User: The target is a pyridoxamine 5'-phosphate oxidase N-terminal domain-containing protein from Streptosporangiales.

Target sequence: MASGKRDKIKMSPEEIAAFLDESFKVQVATIGKDGEPHLVTMFYALLEGRIAFTTYRSSQKVLNLRRDPTMTCLVEDGVQYSELRGVALYGTGRIVEDMDELMKVGVVVGSRMAGLPVPKVGEPVDPAFAEGVRQAMSKRVLVVMEPDRIVSWDHAKA

Starting minibinder: GKTREEQIAETKAKIAETEAKLQRAKREYRELLGADPDVSTVEAALDSADEVADNDALENLLVLIIIFLYMLKSARSKLAALEQ

Computed backbone of the complex, before any changes:
Amino acid sequence: MASGKRDKIKMSPEEIAAFLDESFKVQVATIGKDGEPHLVTMFYALLEGRIAFTTYRSSQKVLNLRRDPTMTCLVEDGVQYSELRGVALYGTGRIVEDMDELMKVGVVVGSRMAGLPVPKVGEPVDPAFAEGVRQAMSKRVLVVMEPDRIVSWDHAKA
Amino acid sequence: GKTREEQIAETKAKIAETEAKLQRAKREYRELLGADPDVSTVEAALDSADEVADNDALENLLVLIIIFLYMLKSARSKLAALEQ
Repeated sequence: MASGKRDKIKMSPEEIAAFLDESFKVQVATIGKDGEPHLVTMFYALLEGRIAFTTYRSSQKVLNLRRDPTMTCLVEDGVQYSELRGVALYGTGRIVEDMDELMKVGVVVGSRMAGLPVPKVGEPVDPAFAEGVRQAMSKRVLVVMEPDRIVSWDHAKA
Repeated sequence: GKTREEQIAETKAKIAETEAKLQRAKREYRELLGADPDVSTVEAALDSADEVADNDALENLLVLIIIFLYMLKSARSKLAALEQ
């Protein structure tokens, strides 16, 4: 009975995938040294359907994840109550140091941030831009969200 | 196809556009950071990254600055070669 309204506004797997594909920013929570919640906003891309972002290898979020890989992600939008949408993902952050994997995400995020057309996977880009992205990634790691549990809401379905 | 003169004009336009984007990213970086660190080269900007690693807006602005610095370096080298 009470869960019926929550089920009504829940997104399907296809709706979640579409929402994540059209969004750009994610709130990322990691566990700090003394259990302190550490929270940051990151630009992300989808790597094989999973939220992924690049960040400096020396950042607090990376230090946190190396100690305890527990990670929560939130993607949401909307201003008016009837427009609110969101996806919360609970799981772990996997740190990837492979430059080829970093570049897949780096080129997408870099294109969005630079106001350039966003490439599809495998689509060639301007070589100078690609090399600029590679330089920007030289001190970075890739973090891939590996969800164990997903919660979603779309109030337009109410 | 393109003539040398057309390539020069295109490269100059690319430099101007990229320079404008770079200066905007630098202004936003300086304003948000509250300081004016050296980000005039890719190497200097990469060194600055260690100091701002826990601020995601600053991290993102440095990505843009580094990308644009490298694109400018590349375009300026191309222009110099075309004008020889």

Model: All structures and binding effects described here come from computation, not from measurement.

User: What does the first step, binder leucine 46 to tyrosine, do?

Model: Leu46, in helix 2, hydrogen bonds through its backbone to target Lys139. The replacement is predicted to be harmful. Tyrosine keeps that bond, adds one to the backbone of target Gln135, and lies against Gln135, Ser138 and Lys139. These added contacts do not explain the loss.

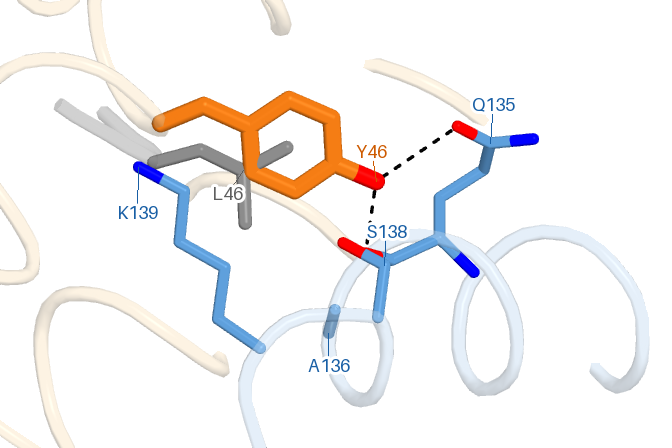
Leucine 46 (gray) to tyrosine (orange), with target Gln135, Ala136, Ser138 and Lys139 in blue. Here and below, any dashes link polar atoms that lie close in one sampled model; the discussion ignores those that don't recur across predictions.

User: What about serine 74 to glycine?

Model: Ser74, in helix 3, only grazes target Ala128. Predicted affinity rises, and this variant becomes the incumbent, the best design so far. Glycine makes equally faint contact, so the cause is unclear, though losing the side chain may ease the helix's approach.

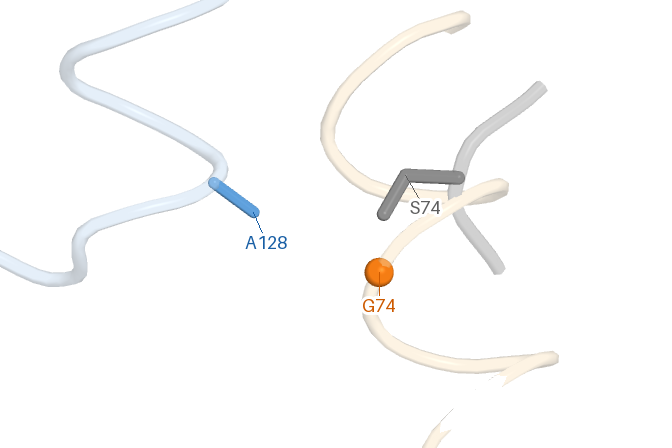
Serine 74 to glycine, beside target Ala128.

User: And valine 39 to leucine?

Model: Val39 sits in a binder loop with no lasting target contact. The calculation disfavors the replacement, so valine stays. Leucine does not engage the target either, leaving the result unexplained by contacts.

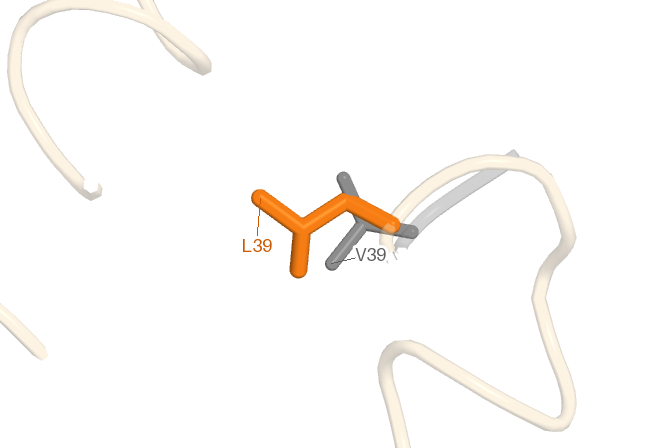
Valine 39 to leucine, with no target residue close enough to draw.

User: How does aspartate 50 to serine fare?

Model: Asp50, in helix 2, hydrogen bonds to target Tyr56 and rests against target Lys139, forming a salt bridge. Serine is predicted to be deleterious and is dropped. It merely brushes Lys139, probably because a short, uncharged side chain can sustain neither polar link.

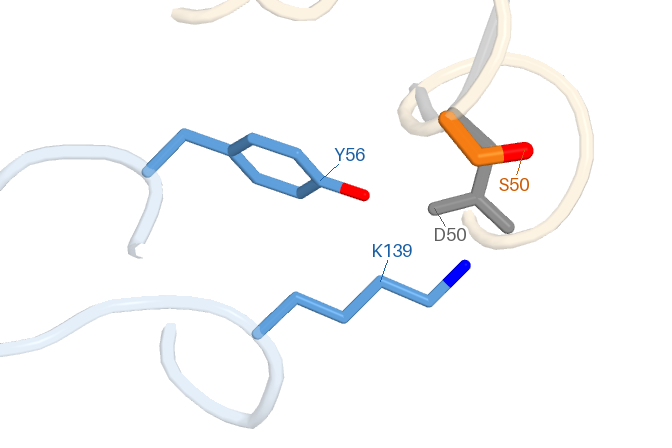
Aspartate 50 to serine, with target Tyr56 and Lys139.

User: What happens with tyrosine 70 to asparagine?

Model: Tyr70, in helix 3, lies across target Glu131, Gly132 and Gln135. The replacement is predicted to be beneficial and joins Gly74 in the incumbent. Asparagine still touches Glu131 and Gly132 and hydrogen bonds to Gln135, which binder Val42 now also meets. A smaller side chain may fit this target helix more comfortably.

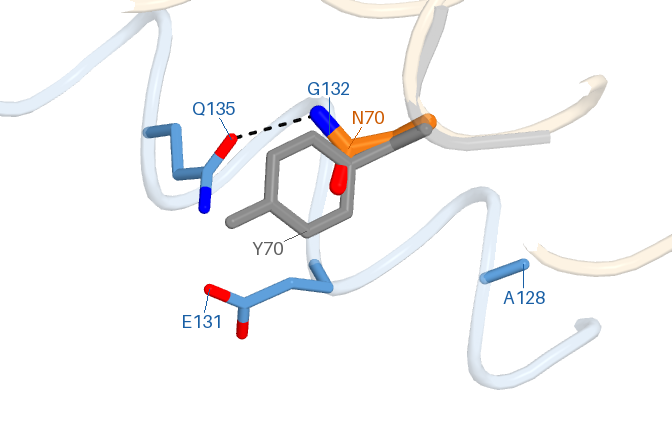
Tyrosine 70 to asparagine, with target Ala128, Glu131, Gly132 and Gln135.

User: What does valine 39 to leucine do on this incumbent?

Model: Val39 still has no stable partner on the target. Predicted affinity falls, and the incumbent stands. Leucine finds no partner either, so any cost may lie within the binder's own loop.

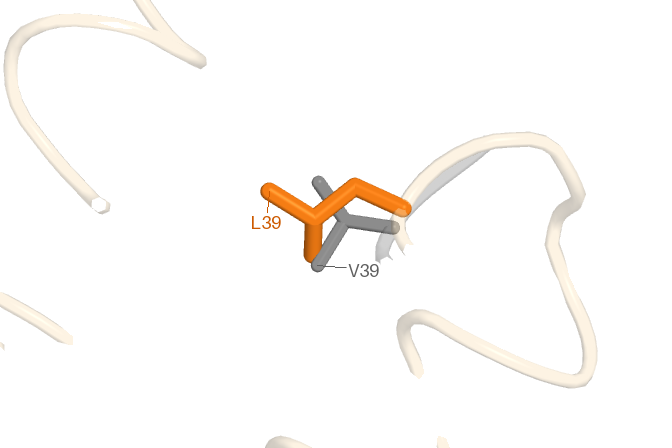
Valine 39 to leucine, with no target residue in drawing range.

User: And valine 42 to leucine?

Model: Binder Val42, in helix 2, presses against target Gln135. By the model, the variant is far less likely to bind, so it is discarded. Leucine hardly reaches Gln135, and binder Asp56 loses contact with target Met42. The longer side chain may shift how the binder sits.

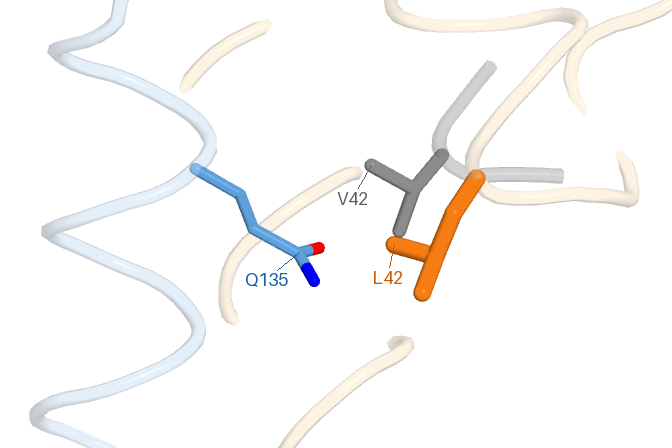
Valine 42 to leucine, beside target Gln135.

User: What about serine 77 to glutamate?

Model: Ser77, in helix 3, makes no persistent target contact. This step is predicted to be neutral, and serine is retained. Glutamate makes none either, which suggests its charge has nothing on the target to pair with.

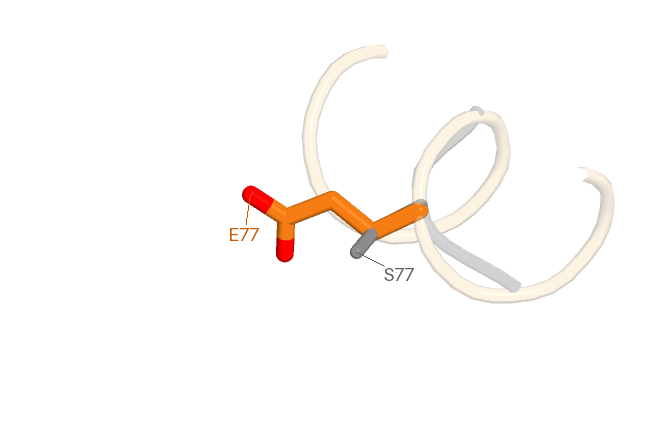
Serine 77 to glutamate, with no target residue near enough to show.

User: How does isoleucine 67 to leucine turn out?

Model: Ile67, in helix 3, nestles against target Phe129 and Val133. Predicted affinity falls sharply, so isoleucine stays. Leucine keeps Val133 but trades Phe129 for target Gly110, Gly132 and Ala136, while binder Asn70 loses target Glu131. Moving the branch point probably spoils the fit against the aromatic ring, although size and hydrophobicity hardly change.

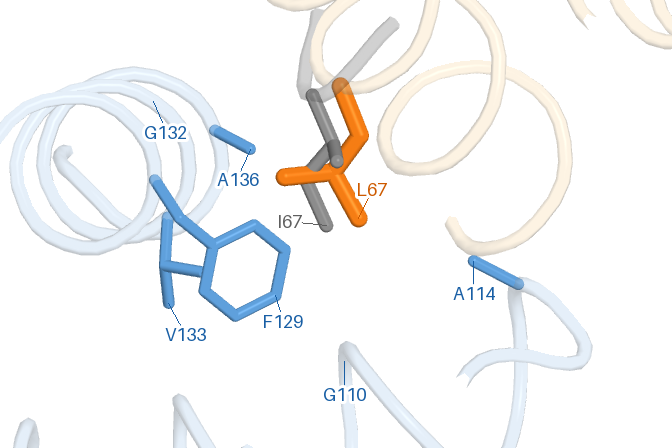
Isoleucine 67 to leucine, with target Gly110, Ala114, Phe129, Gly132, Val133 and Ala136.

User: What does asparagine 60 to leucine do?

Model: Binder Asn60, in helix 3, leans on target Met113. The replacement is predicted to be very harmful and is rejected. Leucine touches target Phe43 as well as Met113, and binder Glu59 gains a salt bridge to target Arg140, but binder Val63 loses Met113. Leucine may crowd its neighbor out of useful packing.

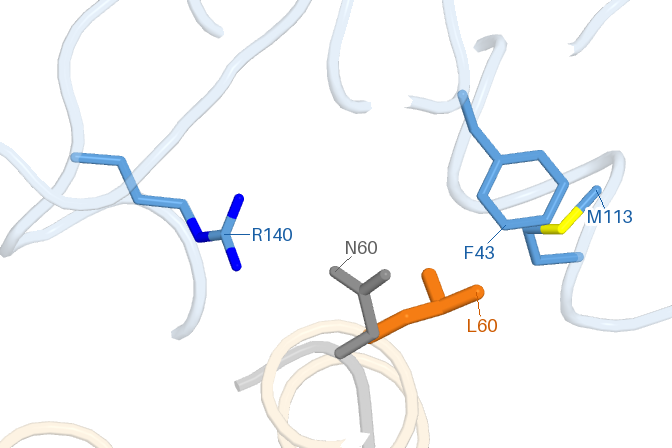
Asparagine 60 to leucine, with target Phe43, Met113 and Arg140.

User: And glutamate 59 to glutamine?

Model: In the incumbent, Glu59 of helix 3 rests on target Tyr56. The calculation favors glutamine, which is carried forward. It keeps Tyr56 and hydrogen bonds to target Arg140, which binder Val63 now contacts too. The neutral amide may hold that arginine where Val63 can reach it.

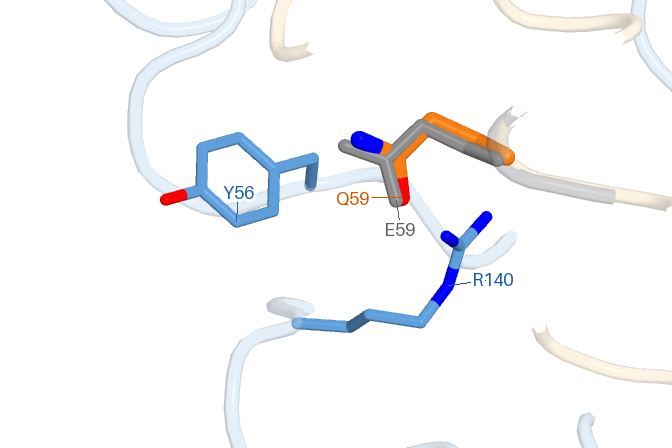
Glutamate 59 to glutamine, with target Tyr56 and Arg140.

User: What about glutamine 59 to threonine?

Model: Gln59 has those links to target Tyr56 and Arg140. With threonine the design is less likely to bind, by the model, so glutamine remains. Both links survive, but binder Val63 loses Arg140. The hydrogen bond alone thus seems insufficient, and glutamine's longer reach may matter.

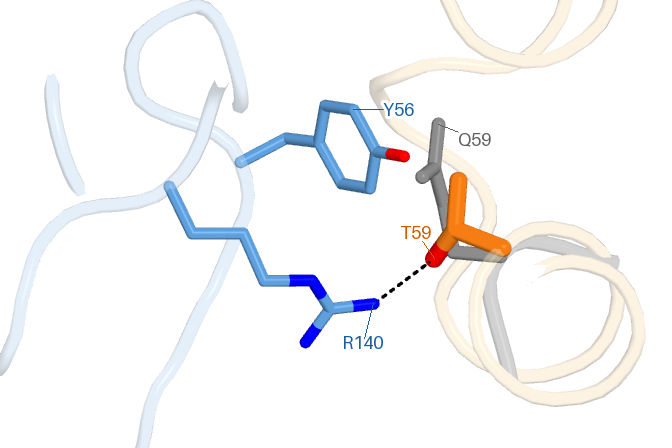
Glutamine 59 to threonine, with target Tyr56 and Arg140.

User: How does methionine 71 to isoleucine fare?

Model: Met71, in helix 3, touches target Leu116 and Phe129. The replacement is predicted to be harmless, though it does not displace the incumbent. Isoleucine retains only Phe129, suggesting that the Leu116 contact is dispensable.

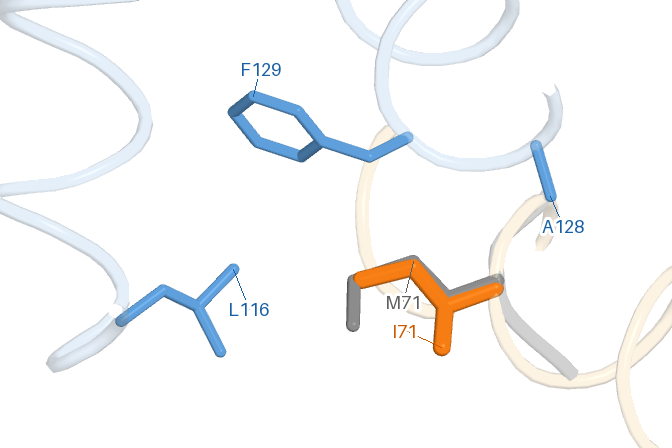
Methionine 71 to isoleucine, with target Leu116, Ala128 and Phe129.

User: And leucine 46 to isoleucine?

Model: Leu46 now lies against target Lys139 as well as bonding to it through the backbone. Predicted affinity holds about level, and leucine stays. Isoleucine loses the hydrogen bond but contacts target Gln135 and Lys139, while binder Asp47 gains a salt bridge to that lysine. The gains and loss may cancel.

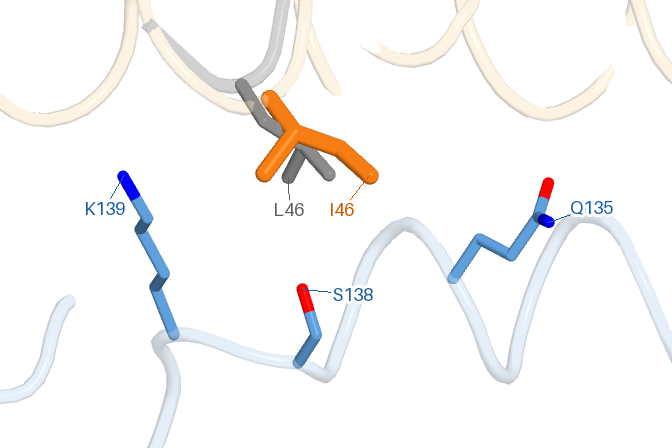
Leucine 46 to isoleucine, with target Gln135, Ser138 and Lys139.

User: What happens with aspartate 47 to tyrosine?

Model: Asp47, in helix 2, just skims target Lys139. The calculation has no clear preference, so the incumbent is unchanged. Tyrosine has no lasting target contact, and there was probably little to lose.

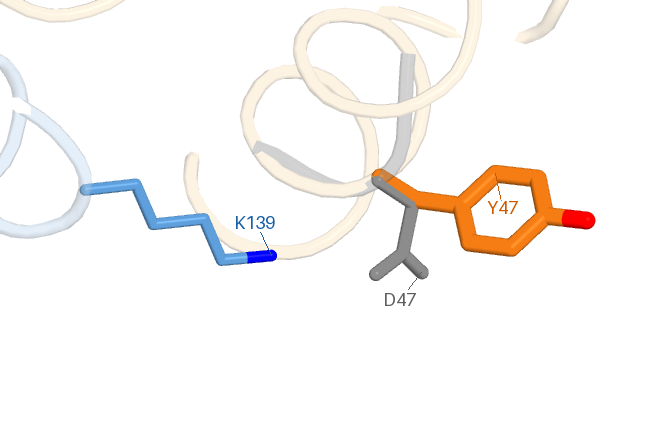
Aspartate 47 to tyrosine, near target Lys139.

User: What does valine 39 to leucine do with Gln59 in place?

Model: Val39 remains out of steady contact with the target. Here the step is predicted to be neutral and is not adopted. Leucine also stays clear, so contacts do not explain why it was disfavored on earlier incumbents.

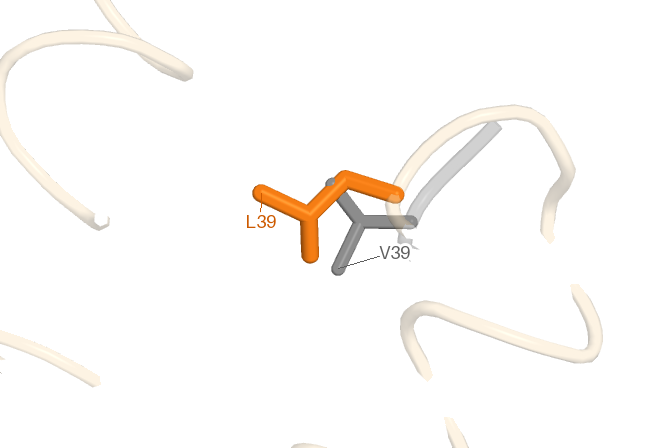
Valine 39 to leucine, with no target residue close enough to appear.

User: And aspartate 54 to asparagine?

Model: Asp54, in the loop before helix 3, touches target Gln60 and hydrogen bonds to its backbone. Predicted affinity is essentially unchanged, and aspartate is kept. Asparagine loses the packing but preserves the bond, which apparently needs no charge.

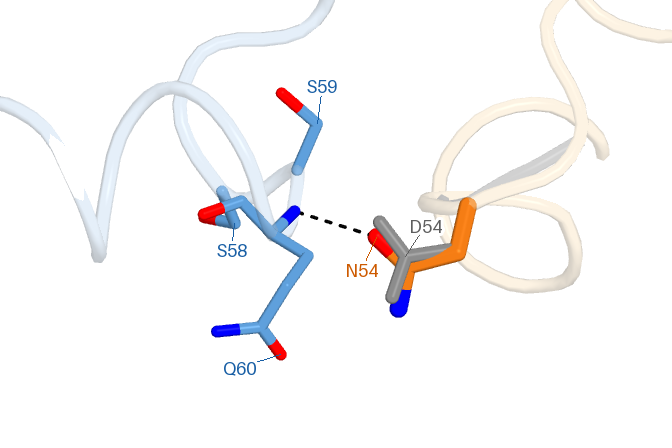
Aspartate 54 to asparagine, with target Ser58, Ser59 and Gln60.

User: What about asparagine 70 to methionine?

Model: Asn70 contacts target Glu131 and Gly132 and hydrogen bonds to Gln135. Methionine is predicted to be harmless but no advance, so asparagine stays. The two contacts persist without the bond, suggesting that the earlier gain owed more to removing tyrosine's bulky ring than to hydrogen bonding.

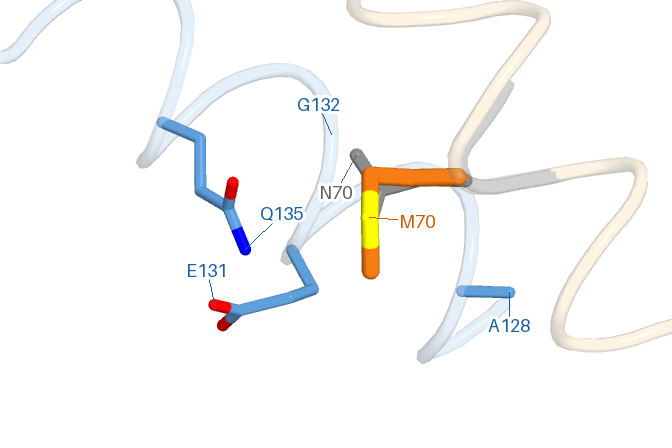
Asparagine 70 to methionine, with target Ala128, Glu131, Gly132 and Gln135.

User: Which design is best overall?

Model: It is the incumbent carrying serine 74 to glycine, tyrosine 70 to asparagine and glutamate 59 to glutamine. The calculation favors it strongly over the start, and its interface is predicted with confidence.

Final sequence: GKTREEQIAETKAKIAETEAKLQRAKREYRELLGADPDVSTVEAALDSADEVADNDALQNLLVLIIIFLNMLKGARSKLAALEQ

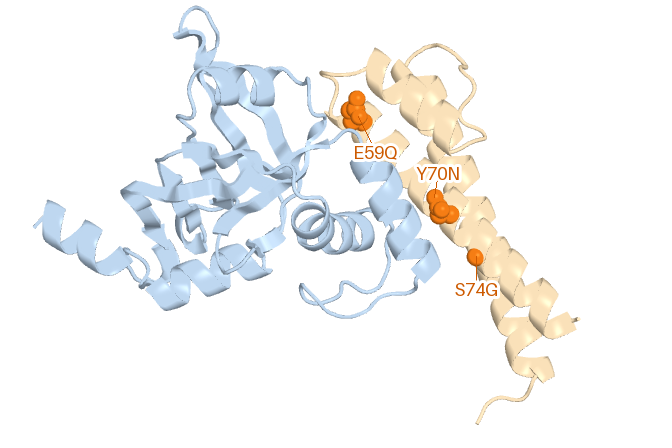
The whole final complex, with the target pale blue, the binder pale orange and side chains that differ from the start as orange spheres.

User: What does this target want from a binder?

Model: The predictions favor a hydrophobic face on binder helix 3, where Val63, Leu64, Ile66, Ile67, Phe68 and Met71 cover a patch including target Met113, Ala114, Phe129, Val133 and Ala136. Shape matters at binder position 67, where isoleucine is much preferred to leucine, while 71 accepts methionine or isoleucine.

Around that face, they favor aspartate at 50 for target Tyr56 and Lys139, glutamine at 59 for target Arg140, asparagine at 60, valine at 42, asparagine or methionine at 70, and glycine at 74. Binder position 54 accepts aspartate or asparagine. Binder Asp56 pairs with target Lys61, and binder Lys21 bonds to the backbone of target Ala114, though no step tests either.

The predictions argue most strongly against leucine at binder positions 42, 60 and 67. They also discourage tyrosine at 46 or 70, serine at 50 and threonine at 59, and leucine at 39 never helps. On this surface, they appear to reward a precise fit more than additional contacts.